# Mutating a nanobody against a DUF6968 protein

A protein surface that mixes exposed hydrophobic groups with acidic side chains poses a chemical problem: a binder must cover the former without stripping the latter of water and leaving them unpaired. The site considered here, formed by strands, a helical face and loops of a DUF6968 domain-containing protein from Streptomycetaceae, was such a surface. All structures and binding effects were computational predictions, with no experimental measurement behind them.

Target sequence: MPELGQVIARRELTSTAADGSTHPVVLEVGMPVQVPAEGGDWYCPCRISGRAGSVERVTAIWGVDSWQALLLALSLFPAELGYGRAPELSWNGGADLALWPDPARYGDDQSDEGGRQQTEARPD

Starting nanobody: QVQLQESGGGLVQAGGSLRLSCAVSGIVFSDYAYYWYRQAPGKQRELVAIIFESGATIYADSAKGRFTISRDNTKNTVYLQMDNLKPEDTAVYYCNARYQSSSYWGQGTQVTVSS

Predicted complex (target, then binder):
């Protein structure tokens, strides 16, 4: 079983049950690990804790280097929880869980305070 | 013994389509996440797509909108549907099964896209 190891990123979401009660759902990303037996490939451990109806375990997300493993691990969360797949979850009081960088928030776009820049500083 | 056998590769003209298959035996198919990778000569292996045990998917930017990964738990088979193929998609495509900290690889299938 892969271990989560040192947690390098964490987000606490709120789950609202059908009866209106709330409880935490925690997203964790651990330090990427190189595996010599896998040709030097890397995995990035991650975990979703506290979600109803889910088995809580560390998932290893594999990449050819630590950069790719980390980016793919971060992509797990919107893949599992986005696009209406987790309507019970909220973050910071809203339905937008902010699980993926918004590449457009600000730029040369004038006039509109709510405008989004197409490009985020976070690299792929 | 674990086996991953890729098939469906070949020569195709640009703009065409191919469907790759990865037949899996010797493991509990539904427990695994499946990755498609590709590697062109002289280049590093790159991710194409992932399908997780839950059915959730991730695509590399180069594959988004053109490729679709899927799995059929009744046939123990993973698929990669590749549409609107381009010469830069030419590579050997590998199926890879991963569970926890271990993995299994197929032998690869050649895809060649001519202009």

Numbering is sequential along each chain, without an antibody scheme. All mutations were in the nanobody, and each trial was built on and compared with the best design so far, called the reference.

## Trial 1: I58E

I58E, in CDR2, was strongly disfavored by the calculation. Ile58 had packed against Ser75 of the target helix, whereas the variant could not be placed with confidence. A carboxylate probably suited this largely nonpolar face poorly.

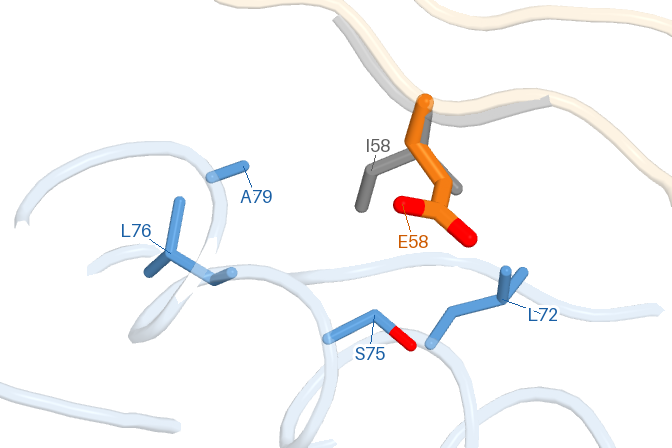
I58E laid onto the earlier design's pose near target Leu72, Ser75, Leu76 and Ala79, with the old side chain gray, the new one orange and target residues blue. Here and below, any dashes link polar atoms that lie close in one sampled model; a bond that most other predictions lack is treated as absent in the text.

## Trial 2: S54K and R98H

Combining S54K in CDR2 with R98H in CDR3 gave a much poorer predicted binder. Ser54 had hydrogen-bonded to target Glu80, while Arg98 had formed a salt bridge with target Asp41 and lain against Trp62. No reliable pose emerged, and either mutation could have been responsible.

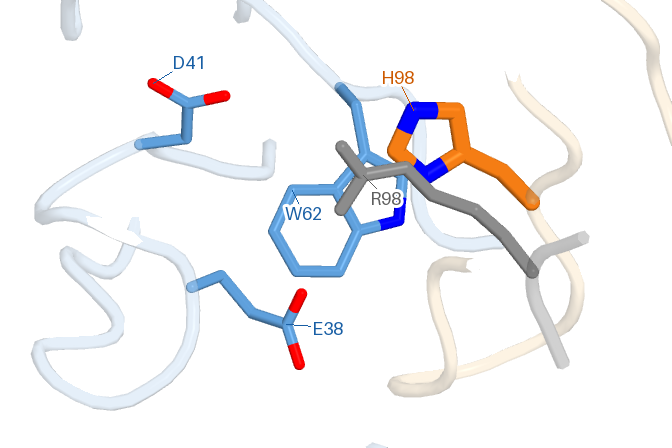
R98H with target Glu38, Asp41 and Trp62.

## Trial 3: E53Y and R98W

E53Y, in CDR2, and R98W together came out far behind in the prediction. Glu53 had only grazed target Arg57. Tryptophan could not reproduce the charge pairing of Arg98 and may have crowded target Trp62, but the uncertain pose left this untested.

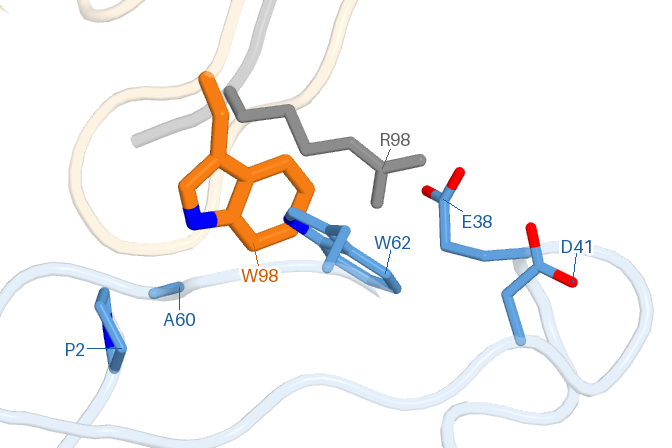
R98W with target Pro2, Glu38, Asp41, Ala60 and Trp62.

## Trial 4: Y35V and S54D

The calculation heavily disfavored Y35V, in CDR1, paired with S54D. Tyr35 had both packed against target Trp62 and hydrogen-bonded to its backbone, a bond that a valine side chain cannot make. Asp54 might also have been repelled by target Glu80, although there was no dependable pose to inspect.

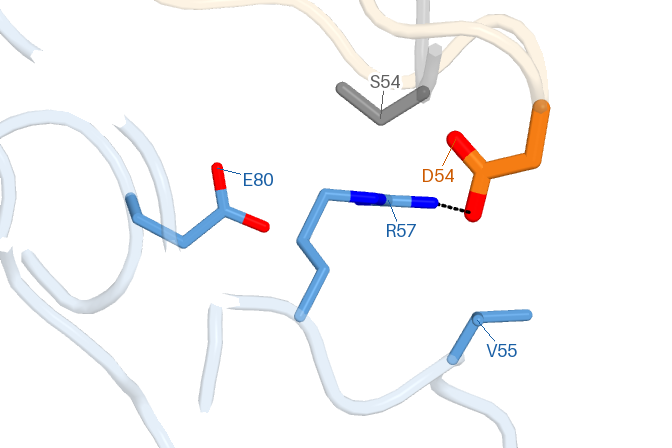
S54D with target Val55, Arg57 and Glu80.

## Trial 5: I58T

I58T made a poorer predicted binder, again without a trustworthy pose. Threonine keeps the branching of isoleucine but is smaller and more polar. Together with the glutamate result, this suggested that the contact near target Ser75 needed hydrophobic bulk.

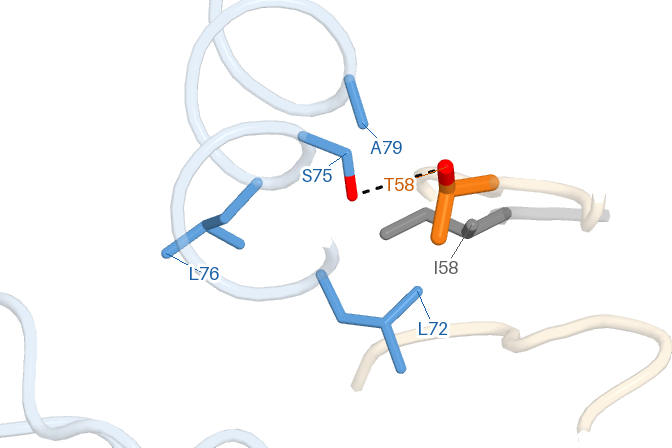
I58T with target Leu72, Ser75, Leu76 and Ala79.

## Trial 6: Y99D and Q100W

The CDR3 pair Y99D and Q100W came out ahead in the prediction and became the reference. Tyr99 had made no persistent contact, whereas Asp99 formed a backbone hydrogen bond with target Trp62. Trp100 met target Met1 and Pro2 as glutamine had, but offered a broader nonpolar face. Either change could have outweighed the loss of the nanobody's Arg45 salt bridge to target Asp41 and its Ser103 bond to target Glu38. Ile58 also gained contact with target Leu72.

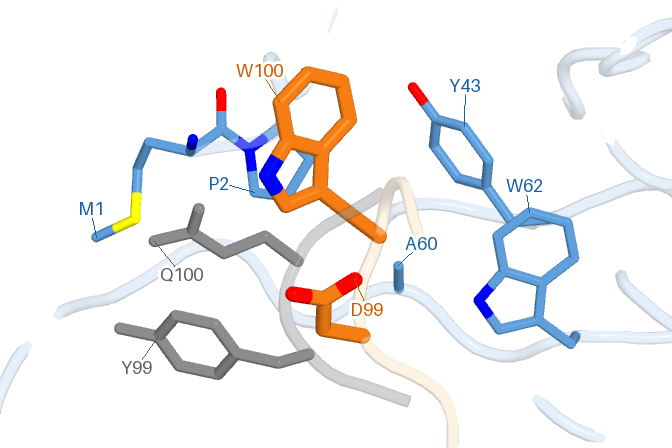
Q100W and Y99D with target Met1, Pro2, Tyr43, Ala60 and Trp62.

## Trial 7: D99W and S101Y

D99W with S101Y, both in CDR3, was disfavored by the calculation. Trp99 lost the backbone bond to target Trp62 and merely brushed Arg57. Tyr101 packed against target Met1, Pro2 and Tyr43, where serine had scarcely reached Glu38, and the nanobody's Arg45 salt bridge returned. These gains apparently did not compensate.

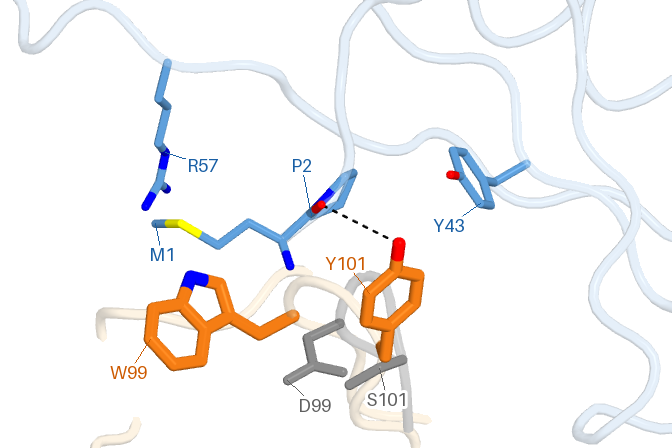
S101Y and D99W with target Met1, Pro2, Tyr43 and Arg57.

## Trial 8: Y35R and D99K

With Y35R and D99K, the nanobody fell behind in the prediction. Arg35 preserved both interactions with target Trp62, but Lys99 made no lasting contact. Trp100 additionally reached target Tyr43 and Ala60, and Ser54 gained a backbone bond with target Arg85. The lost bond at position 99 was a plausible, though not isolated, cause.

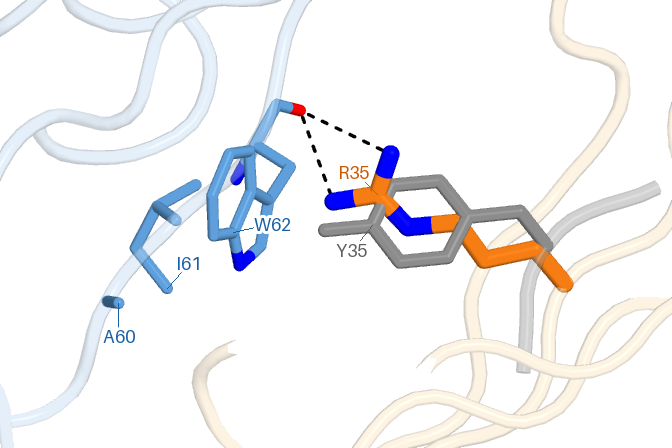
Y35R with target Ala60, Ile61 and Trp62.

## Trial 9: W100L

A poorer predicted binder resulted from W100L. Leucine retained target Pro2 but lost Met1. Because this mutation came alone, it suggested that hydrophobicity was insufficient and that the broad indole ring mattered.

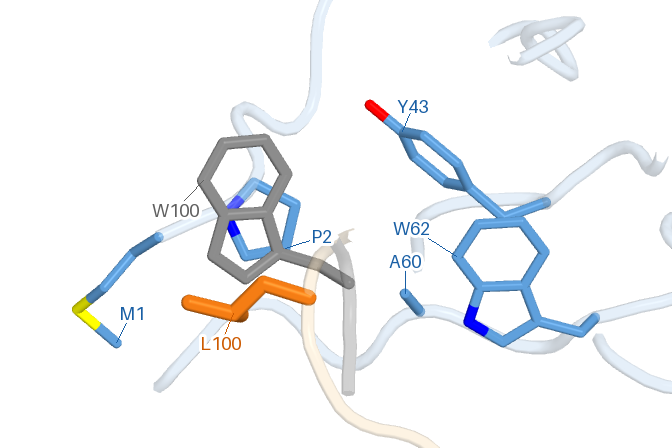
W100L with target Met1, Pro2, Tyr43, Ala60 and Trp62.

## Trial 10: Y35W and D99Y

Y35W plus D99Y came out behind in the prediction. Trp35 still packed against target Trp62, but the hydrogen bonds to that residue from positions 35 and 99 both vanished, with Tyr99 only skimming target Arg57. Ile58 lost target Leu72, while the nanobody's Arg45 salt bridge reappeared. Aromatic bulk seemed a poor substitute for those hydrogen bonds.

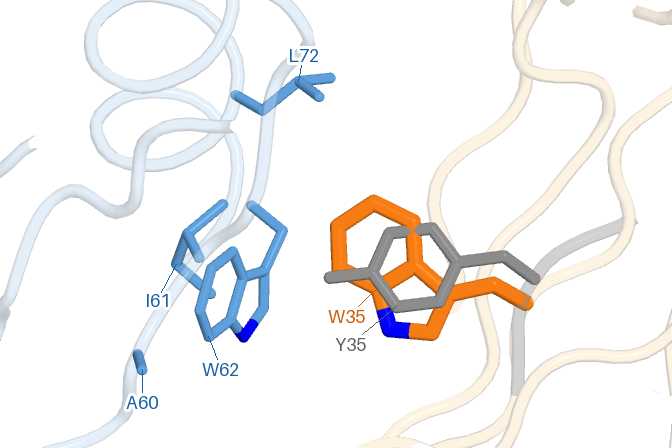
Y35W with target Ala60, Ile61, Trp62 and Leu72.

## Trial 11: F52Y

The calculation disfavored F52Y, in CDR2. Both rings packed against target Ile61 and Leu76, so the contacts did not explain the difference. The added hydroxyl may have lost water without finding a partner.

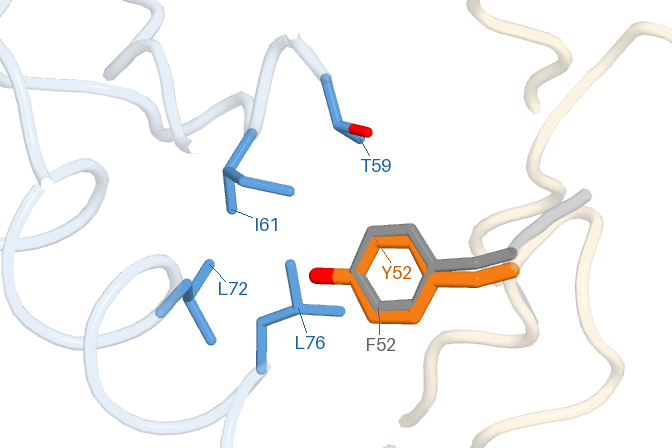
F52Y with target Thr59, Ile61, Leu72 and Leu76.

## Trial 12: R98G and S102Y

R98G and S102Y, both in CDR3, produced a better predicted binder and were carried forward. Position 98 exchanged its salt bridge and packing for a backbone hydrogen bond with target Trp62. Tyr102 rested on target Pro36, whereas serine had hardly contacted Glu38.

The pose shifted: framework Tyr37 gained packing against target Val64 and a hydrogen bond to Gln68, Ser103 bonded to target Asp41, and Ile58 left target Leu72. Removing a long side chain may have let the backbone approach the target strand, which would also fit the earlier results with histidine and tryptophan. Neither mutation, however, was tested alone.

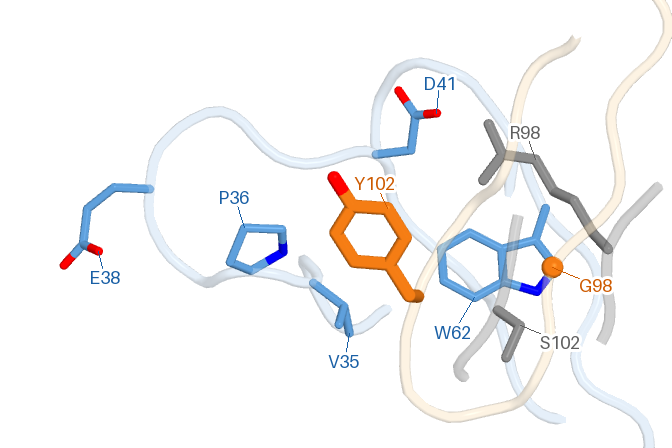
R98G and S102Y with target Val35, Pro36, Glu38, Asp41 and Trp62.

## Trial 13: D31Y and Y35S

The CDR1 mutations D31Y and Y35S were disfavored by the calculation. Position 31 remained marginally in contact with target Arg57, but Ser35 lost both interactions with target Trp62, probably because it was too short. The pose moved, separating Ile50 from target Leu72 and Tyr102 from target Pro36.

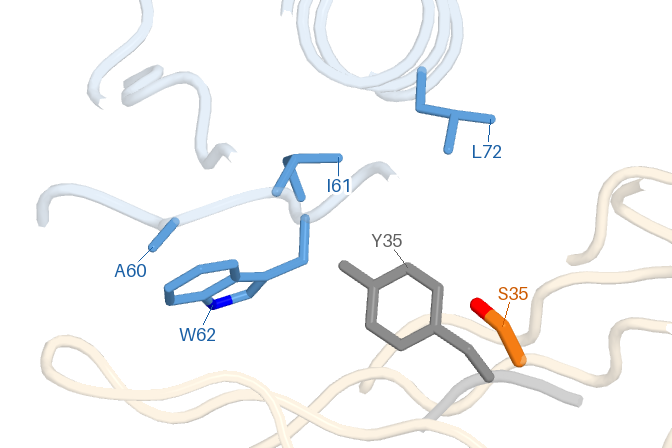
Y35S with target Ala60, Ile61, Trp62 and Leu72.

## Trial 14: F52N

F52N was favored by the calculation and became the reference. Phenylalanine had packed against target Ile61, Leu76 and Ala79; asparagine kept only Leu76 but hydrogen-bonded to Glu80. Glu53 gained contact with target Thr59 and Ile58 with target Leu76, while Ile50 lost target Leu72. Unlike the tyrosine hydroxyl, the compact amide found an acidic partner, which plausibly repaid the lost packing.

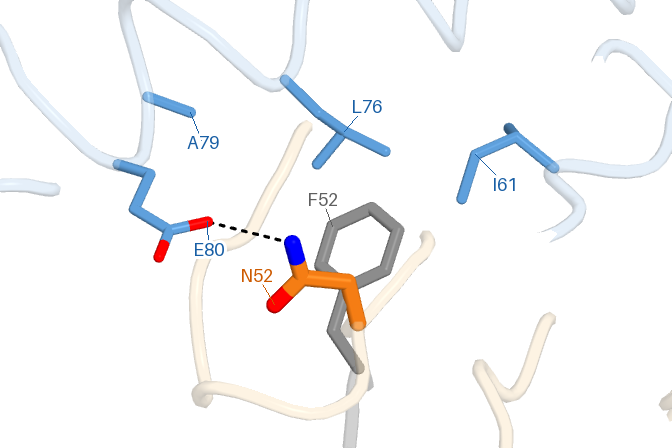
F52N with target Ile61, Leu76, Ala79 and Glu80.

## Trial 15: G55W

G55W, in CDR2, left predicted binding essentially unchanged and was not retained. Neither residue engaged the target consistently, although neighboring Ser54 gained packing against target Glu80. The indole presumably remained in solvent.

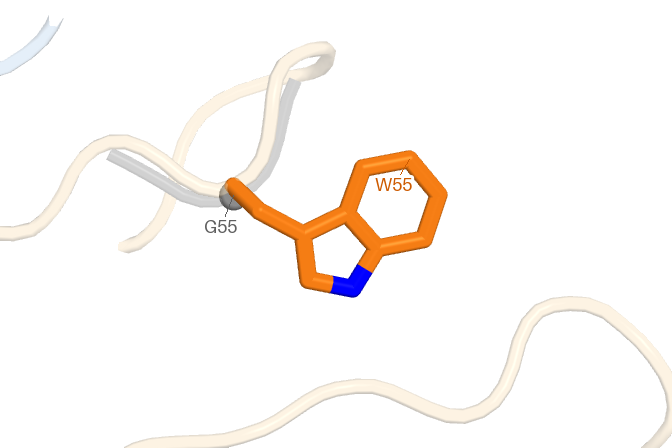
G55W, with no target residue close enough to be drawn.

## Trial 16: G98R and W100P

G98R with W100P came out far behind in the prediction, and no credible pose was found. In the reference, Gly98 bonded to target Trp62, and Trp100 covered target Pro2, Tyr43, Pro45, Val58, Thr59 and Ala60. Proline could hardly fill that patch and may have distorted the loop, while arginine may no longer have fitted the shifted pose.

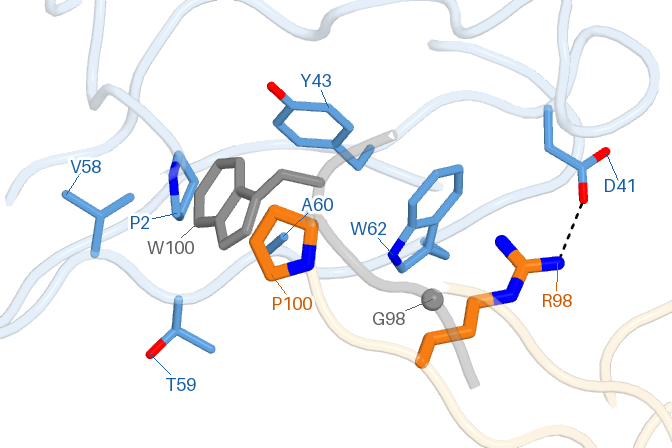
W100P and G98R with target Pro2, Asp41, Tyr43, Val58, Thr59, Ala60 and Trp62.

## The resulting design

The best design was that of trial 14, carrying F52N, R98G, Y99D, Q100W and S102Y. It was a far better predicted binder than the starting nanobody, with a confidently modelled interface.

Final sequence: QVQLQESGGGLVQAGGSLRLSCAVSGIVFSDYAYYWYRQAPGKQRELVAIINESGATIYADSAKGRFTISRDNTKNTVYLQMDNLKPEDTAVYYCNAGDWSYSYWGQGTQVTVSS

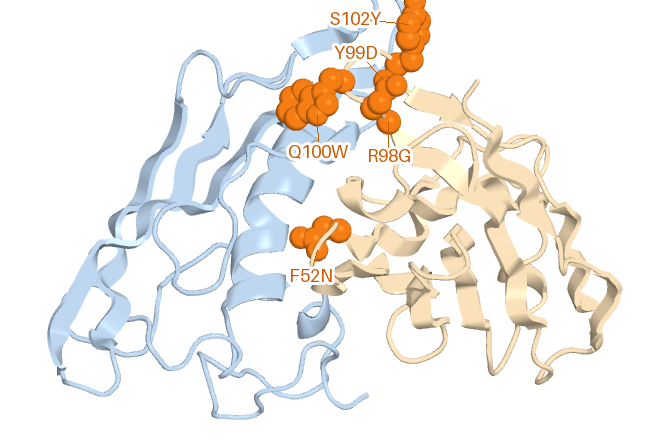
The final complex, with the target pale blue, the nanobody pale orange and side chains that differ from the start as orange spheres.

## What the target wants from a binder

The predictions favored an interface centered on target Trp62, with backbone hydrogen bonds from Gly98 and Asp99 and a Tyr35 long enough both to pack and to bond. Beside it, the patch around target Pro2, Tyr43 and Ala60 suited a large aromatic residue at position 100. The target helix suited hydrophobic Leu47 and Ile58 against its Leu72, Ser75 and Leu76, and small hydrogen-bond donors, Asn52 and Ser54, against its Glu80. In the final model, Ser103 and Trp105 also bonded to target Asp41, Tyr37 to target Gln68, and Asp31 paired with target Arg57, although these roles were not tested individually.

The predictions argued against polar residues at position 58, leucine at 100 and tyrosine at 52, and offered no reward for bulk at 55. On the weaker evidence of paired mutations, they also disfavored replacing Tyr35 or Asp99, charge at 54, large side chains at 98 and proline at 100.